The target is the HalOD1 output domain-containing protein from Halorussus.

Target sequence: MNNGRATGGGGVDWEFEVVGERPSETVVHAVSEVHECEPVELPPLNDALDPDALDDLFGETVGGQSRHGGHLVFEYADCLVTVLGGEKIRIEETD

Starting binder sequence: MDEYIELKKEIFLREIEKIIGPDIPVYYFVERQLLKSDDFDVQYDPENNELMITIGKIKLILDLN

The predicted pose of the binder on its target:
Amino acid sequence: MNNGRATGGGGVDWEFEVVGERPSETVVHAVSEVHECEPVELPPLNDALDPDALDDLFGETVGGQSRHGGHLVFEYADCLVTVLGGEKIRIEETD
Amino acid sequence: MDEYIELKKEIFLREIEKIIGPDIPVYYFVERQLLKSDDFDVQYDPENNELMITIGKIKLILDLN
């Protein structure tokens, strides 16, 4: 629920928590807030990566361990997006 | 179409599996991105015990601890 808050420092402009929705959905909603637009106005996340694979990577797993010890970095909609262990999403605008 | 590139992708996936073990979500993720890119690399950072997997513009960093 702690979404849209700028945390500042170190080239990270925004931080969002992944709560109550899939990581792929949180990415789209987070980037839409950074751009101050509706999610439907953004390009499809699939243009950047496979959203189902993203959700499987950081979703509920029997092995679950990689969620805490891994992160994913990619570009989407003029943002540099970092998914931290399926818990947080950090965004830096690249324009 | 390039059998050499496809063999390199198979070897790449196997090398990752050797390092991280049978982690189906990671394997699936890497395999899906390899469908979209022939540009891939894996590097190990001994200072942090991390594996960096790069496929095109996507970077996946895994903590091996």

Every structure here is modeled, and every verdict on binding is a prediction from the modeled interface, not a measurement.

What happens when p.Pro25Leu and p.Tyr28Ile are made in the binder's second helix? The pair is predicted to be neutral, so the starting design stays. Leu25 rests against target Asp56, which proline only grazed, but Ile28 gives up tyrosine's contacts with target Ala53 and Asp56, and binder Val26 leaves target Leu57. Gain and losses may roughly cancel.

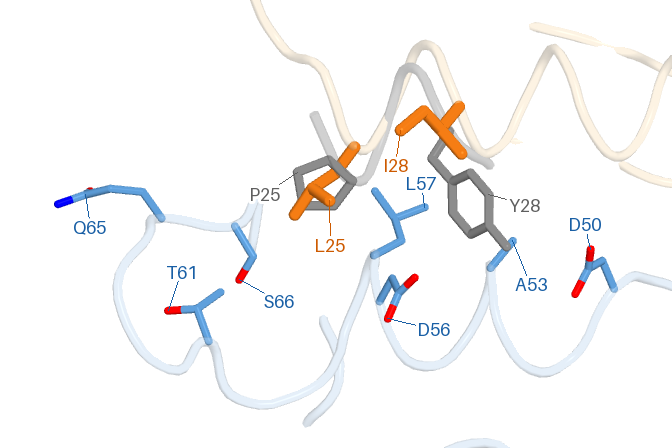
Mutations p.Pro25Leu and p.Tyr28Ile near target Ala53, Asp56 and Leu57, with old side chains gray, new ones orange and target residues blue. Only one of the repeated predictions is pictured each time, with dashes for its possible hydrogen bonds; a bond that most other predictions lack is treated as absent in the text.

How does the binder fare with p.Lys36Leu in helix 2 and p.Leu60Arg in strand 3? This round is predicted to be strongly deleterious. Leu36 trades a hydrogen bond to the target's Asn46 backbone for contact with its Leu49. Arg60 loses leucine's packing against target Leu57 and Leu72, a greasy surface probably unsuited to a charge. The binder shifts, breaking the backbone bonds from its residues 59 and 61.

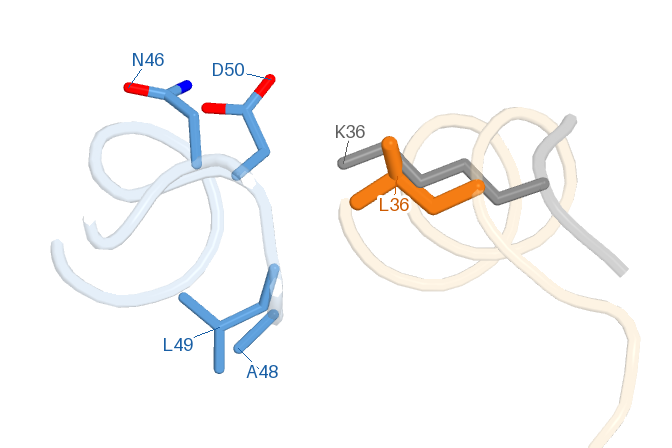
Mutation p.Lys36Leu beside target Asn46 and Leu49.

What about p.Arg32Ser in helix 2 with p.Leu62Phe in strand 3? Together they are predicted to be deleterious. Arg32 lay against target Asp50 and Ala53, forming a salt bridge with the aspartate, whereas short, uncharged serine hardly reaches either. Phe62 settles on target Gly70, apparently without making up the difference.

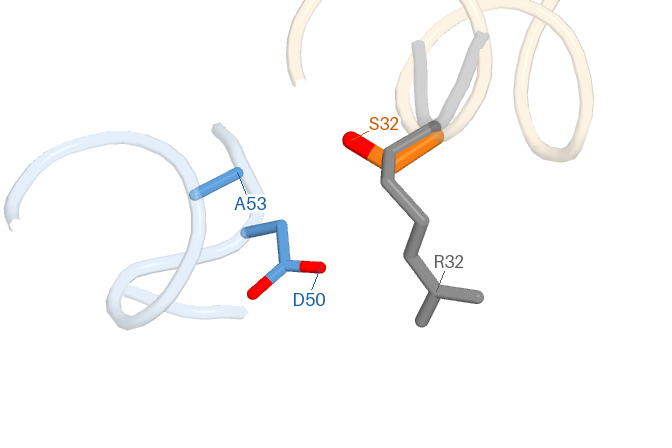
Mutation p.Arg32Ser with target Asp50 and Ala53.

What follows from p.Phe29Trp in helix 2 plus p.Leu60Met and p.Asp63His in strand 3? The predicted effect is strongly deleterious. Phe29 touched target Ala53, Leu54, Leu57 and Leu72; tryptophan misses Leu54, and binder Tyr28 and Arg32 lose some packing. Met60 and His63 keep their predecessors' contacts. The larger ring may fit poorly, though its effect is not isolated.

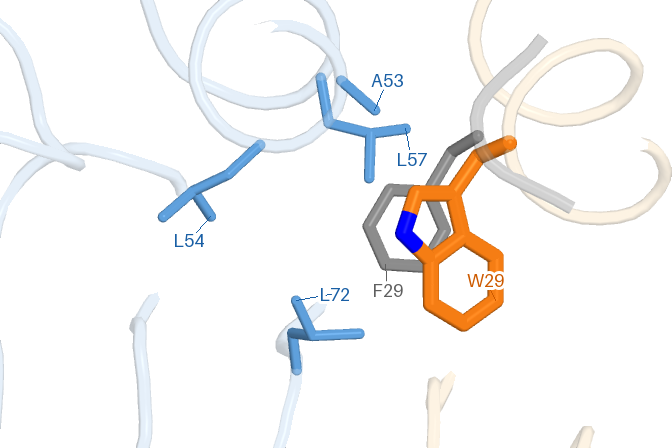
Mutation p.Phe29Trp among target Ala53, Leu54, Leu57 and Leu72.

Do p.Lys59Val and p.Ile61Val, both in strand 3, make a difference? They are predicted to be beneficial, and this becomes the best design so far, on which the following rounds build. The contacts do not explain the gain: the two positions keep their backbone hydrogen bonds to target Val73 and His71, respectively. Valine favors extended strands and may steady this pairing.

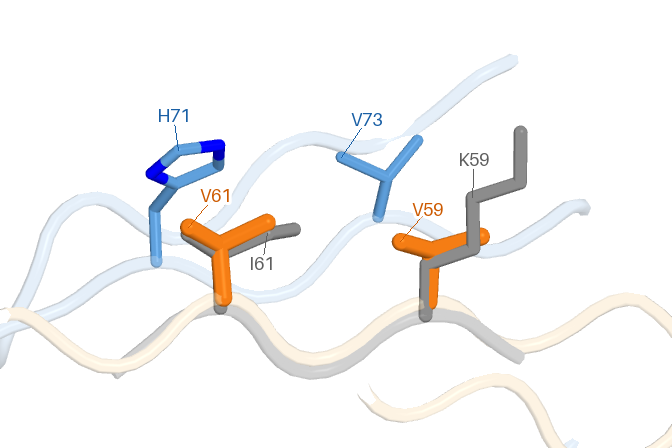
Mutations p.Lys59Val and p.Ile61Val opposite target Val73 and His71.

Where do p.Tyr4Met in helix 1 and p.Pro25Asp in helix 2 lead? The outcome is predicted to be neutral, and neither is kept. Position 4 has no lasting target contact before or after. Asp25 sits more firmly against target Asp56 and Leu57 than proline did, and binder Leu60 reaches target Phe58, so added contacts need not improve a design.

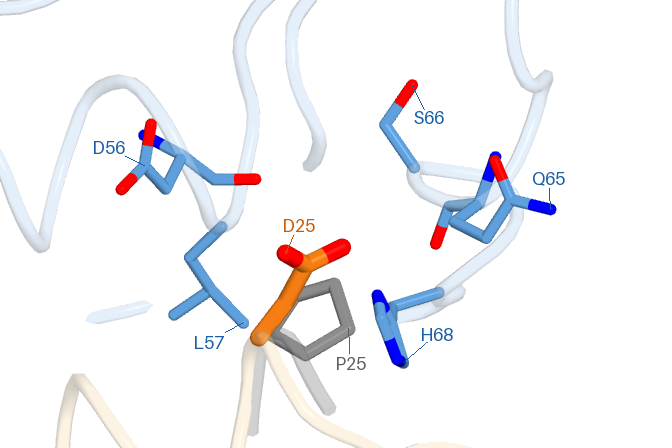
Mutation p.Pro25Asp near target Asp56 and Leu57.

What if the loop mutation p.Pro22Glu joins p.Leu62Glu and p.Asp63Asn in strand 3? The set is predicted to be strongly deleterious, with no reliable placement of the binder. Previously, Pro22 hydrogen-bonded through its backbone to target Arg67, Asp63 paired with target Gly69, and Leu62 skimmed the same stretch. Without a trustworthy complex, the cause remains open.

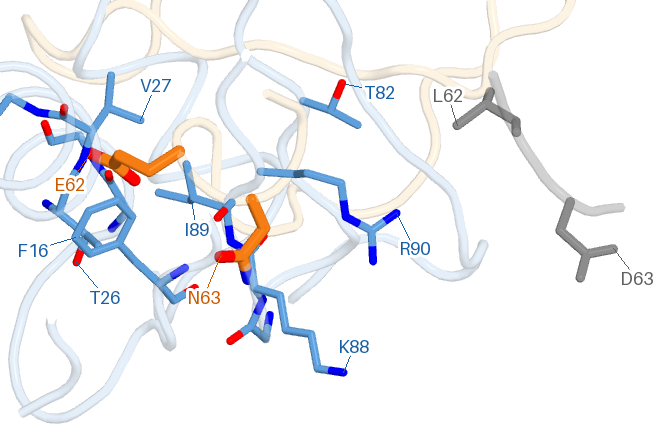
Mutations p.Asp63Asn and p.Leu62Glu, overlaid on the earlier design's pose, with target residues including Phe16, Val27 and Ile89.

How do p.Gln33Asn in helix 2 and p.Ile58Met in strand 3 perform? They are predicted to be deleterious. Asn33 retains the hydrogen bond to the target's Asp50 backbone and adds contact with its Leu49. Met58 packs against target Leu49, Leu72 and Phe74, which isoleucine only brushed. These contacts look favorable and do not account for the result.

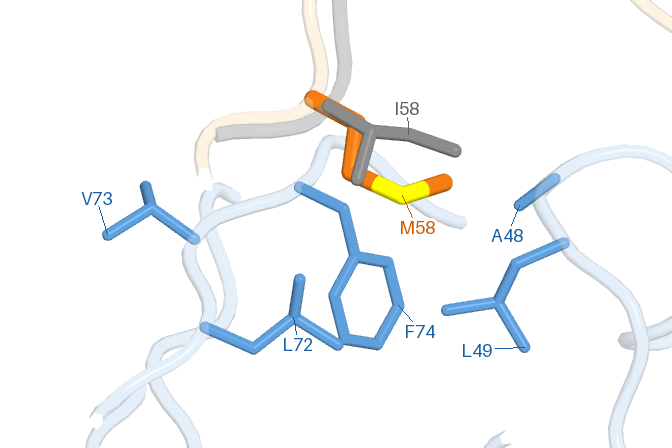
Mutation p.Ile58Met beside target Leu49, Leu72 and Phe74.

What comes of p.Asp23Ile in the loop with p.Phe29Met and p.Arg32Trp in helix 2? A strongly deleterious effect is predicted. Ile23 touches target His68 but loses the hydrogen bond to it, Met29 misses target Leu57, and Trp32 spreads over target Asn46, Leu49 and Asp50 without a salt bridge. Binder Tyr28 also disengages. Hydrophobic bulk seems a poor substitute for these particular interactions.

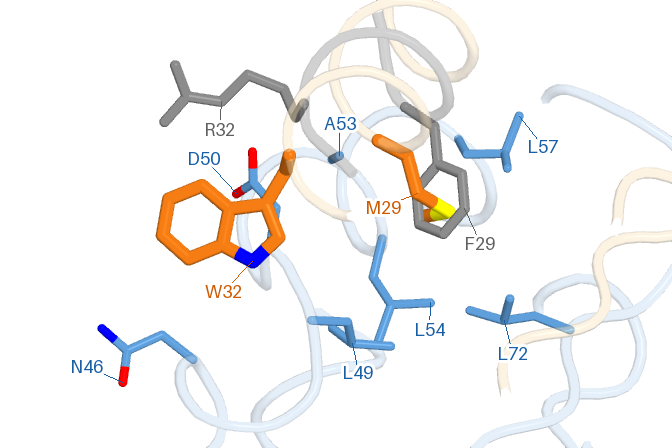
Mutations p.Phe29Met and p.Arg32Trp with target Leu49, Asp50, Ala53 and Leu57.

Suppose helix 2 takes p.Tyr28Phe and p.Phe29Tyr while strand 3 takes p.Ile58Gln: what then? The combination is predicted to be strongly deleterious. Gln58 meets target Phe74, but Phe28 loses its hold and Tyr29 merely grazes target Leu49. Burying a hydroxyl among the target leucines that surrounded Phe29 is plausibly costly.

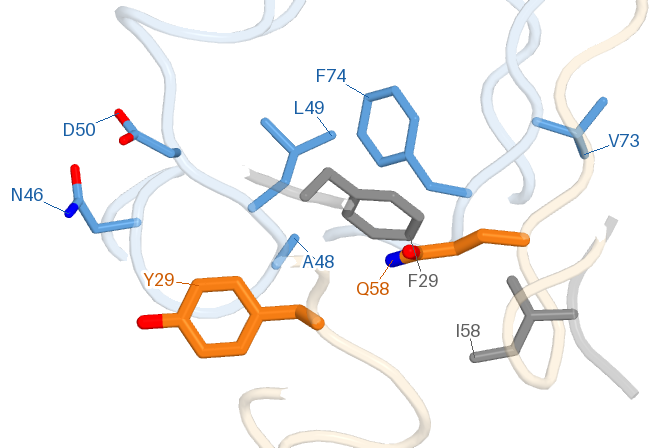
Mutations p.Phe29Tyr and p.Ile58Gln near target Leu49 and Phe74, with the old binder overlaid on the new pose.

What is the effect of p.Asp23Lys in the loop alongside p.Gln33Asn? It is predicted to be neutral, leaving the best design so far unchanged. Lys23 replaces a hydrogen bond to target His68 with simple packing, while Asn33 again keeps its bond to target Asp50 and touches target Leu49. The bond from binder position 23 appears dispensable here.

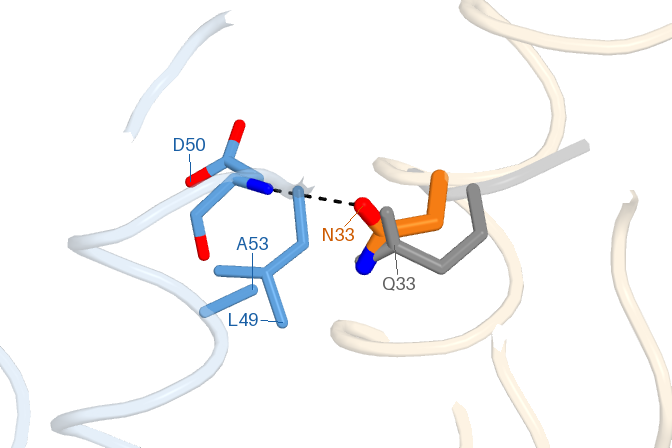
Mutation p.Gln33Asn with target Leu49, Asp50 and Ala53.

How does p.Phe29Tyr fare with p.Lys57Glu, in the loop before strand 3? This pairing is predicted to be strongly deleterious. Tyr29 stays against target Ala53, Leu57 and Leu72 but loses Leu54. Glu57 forfeits lysine's salt bridge to target Glu75. The hydroxyl, the reversed charge or both could be responsible.

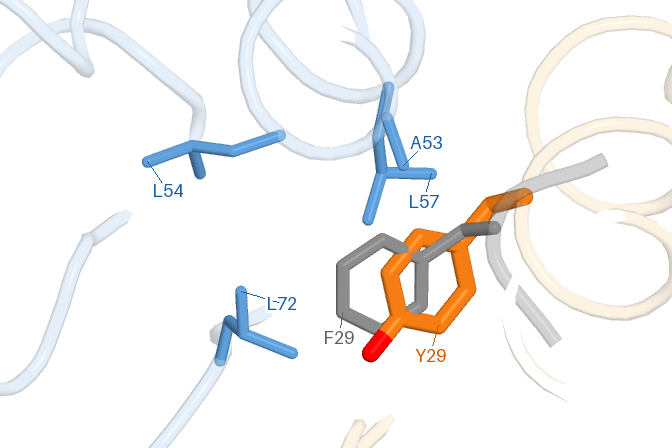
Mutation p.Phe29Tyr among target Ala53, Leu54, Leu57 and Leu72.

And p.Asp23Glu in the loop with p.Val26Phe in helix 2? These are predicted to be strongly deleterious. Glu23 leans on target Arg67 instead of hydrogen-bonding to target His68. Phe26 presses on target Leu57, which valine scarcely reached, while binder Leu60 loses that same partner. The ring may be displacing a more useful contact.

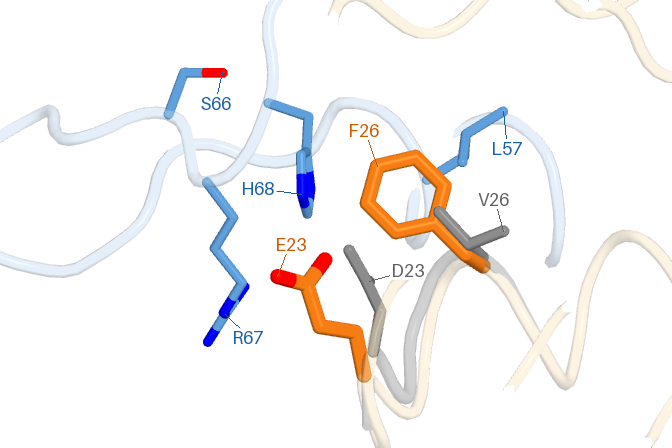
Mutations p.Asp23Glu and p.Val26Phe near target Leu57, Arg67 and His68.

What do p.Lys57Gln and p.Leu62Pro do in and around strand 3? The round is predicted to be strongly deleterious and yields no dependable bound arrangement. Glutamine lacks the charge for the salt bridge to target Glu75. Leu62 touched the target only lightly, but proline has no backbone amide hydrogen and could distort the strand.

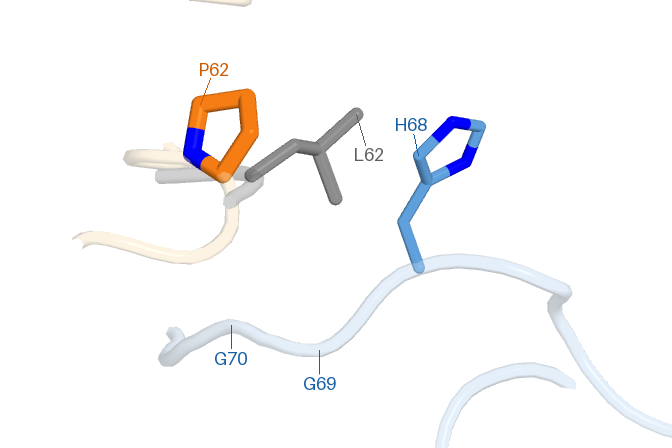
Mutation p.Leu62Pro, overlaid on the earlier design's pose, beside target His68, Gly69 and Gly70.

How does the design respond to p.Tyr28Phe, p.Val59Ala and, near its tail, p.Leu64Ile? The response is predicted to be strongly deleterious, and the binder cannot be placed with confidence. Tyr28 had rested on target Ala53 and Asp56, Val59 paired with target Val73, and Leu64 brushed target His68. Alanine's weaker preference for strands is one possible cause.

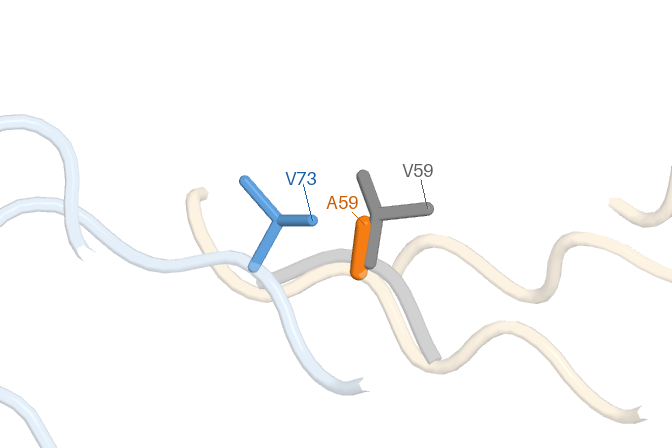
Mutation p.Val59Ala with target Val73.

What if p.Tyr28Phe comes instead with p.Ile20Leu in helix 1 and p.Pro22Arg in the loop? The trio is predicted to be neutral and is not carried forward. Phe28 preserves the packing on target Ala53 and Asp56, suggesting that the hydroxyl is unnecessary. Leu20 and Arg22 lose contact with target His68 and Arg67, respectively, at little apparent cost.

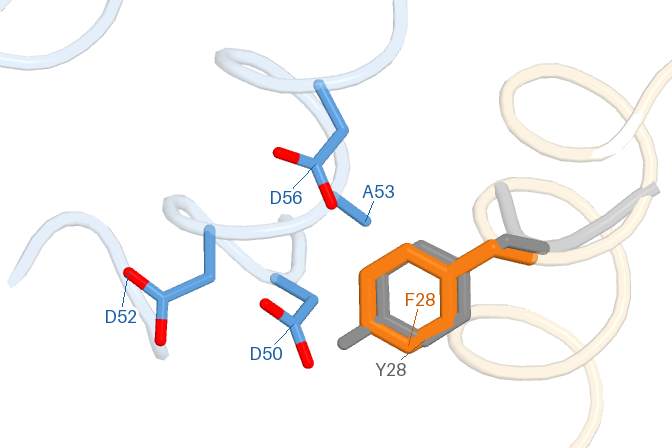
Mutation p.Tyr28Phe near target Ala53 and Asp56.

Where do p.Ile20Val in helix 1 and p.Phe29Leu in helix 2 leave the binder? The change is predicted to be deleterious. Val20 lets go of target His68, and Leu29 retains only target Ala53, losing the leucines. Binder Asp63 also loses its backbone bond to target Gly69. Leucine is hydrophobic but probably lacks the phenyl ring's reach.

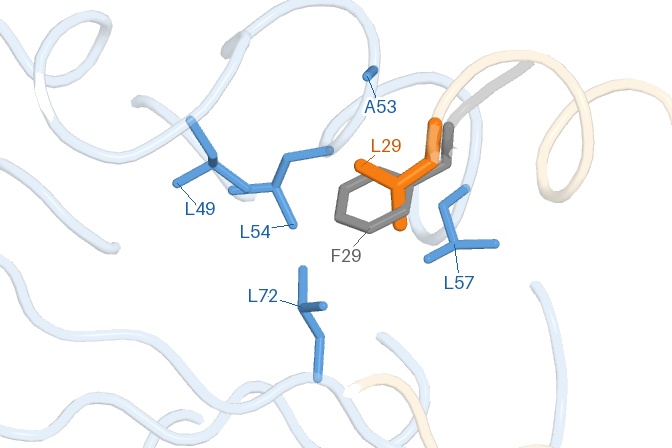
Mutation p.Phe29Leu with target Ala53, Leu54, Leu57 and Leu72.

What results from p.Leu60Ala in strand 3 and p.Leu64Phe in the tail? The prediction is strongly deleterious. Ala60 gives up the packing against target Leu57 and Leu72, and Phe64 finds no stable partner. Trimming leucine to a methyl group likely leaves a gap in the interface.

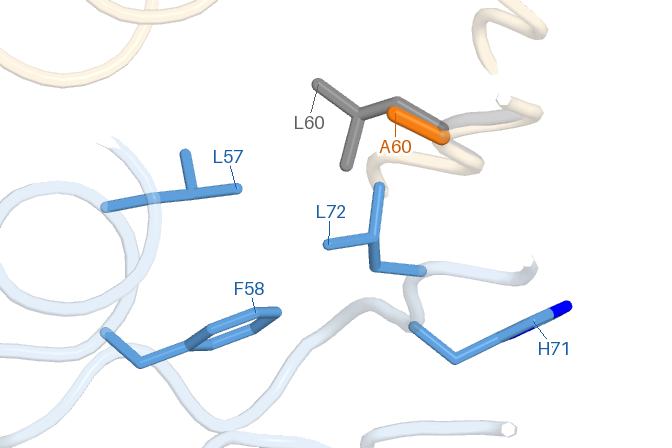
Mutation p.Leu60Ala beside target Leu57, Phe58, His71 and Leu72.

How does p.Ile58Met behave with p.Met1Ser at the N-terminus and p.Ile11Glu in helix 1? This set is predicted to be beneficial and is kept. Met58 lies against target Leu72 and Phe74, while binder Gln33 and Lys36 gain contacts with target Ala48, although binder Tyr28 and Arg32 shed some packing. Positions 1 and 11 have no lasting target contact before or after. Since Met58 also appeared in a deleterious pair, it cannot take sole credit.

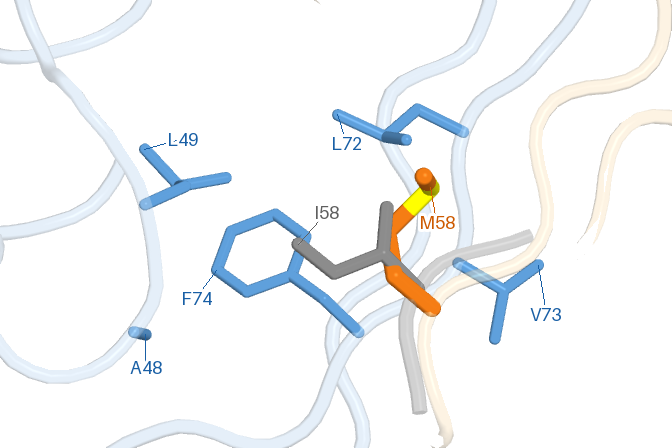
Mutation p.Ile58Met near target Ala48, Leu49, Leu72 and Phe74.

That round gives the best design overall, with a confidently modeled interface and better predicted binding than the start. It carries p.Met1Ser, p.Ile11Glu, p.Ile58Met, p.Lys59Val and p.Ile61Val.

Final binder sequence: SDEYIELKKEEFLREIEKIIGPDIPVYYFVERQLLKSDDFDVQYDPENNELMITIGKMVLVLDLN

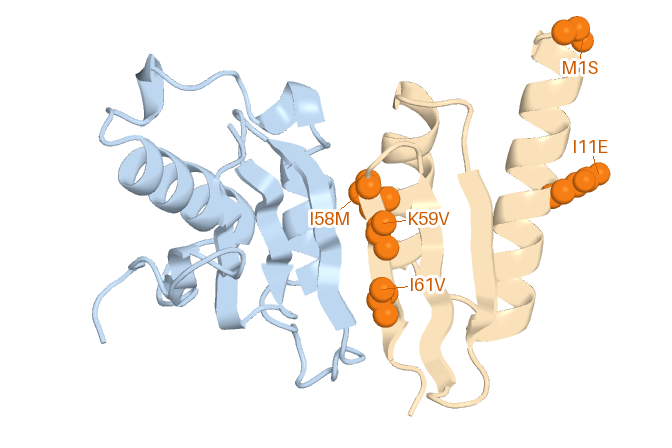
The final complex, with the target pale blue, the binder pale orange and side chains that differ from the start as orange spheres.

For this target, the predictions favor a binder that pairs a strand with the target's backbone and covers the neighboring hydrophobic patch. Binder positions 59, 61 and 63 bond to target Val73, His71 and Gly69, with valines favored jointly at the first two. Binder Phe29 and Leu60 cover target Leu57 and Leu72, and every round replacing either was deleterious, although neither was changed alone. Binder Met58 can extend this packing to target Phe74. At the edges, the predictions favor positive side chains at binder positions 32 and 57, facing target Asp50 and Glu75, while positions 25 and 28 tolerate some variation.

The same predictions suggest avoiding a resized or more polar side chain at binder position 29, a charged or tiny one at 60, a bulky ring at 26, and residues likely to unsettle strand 3.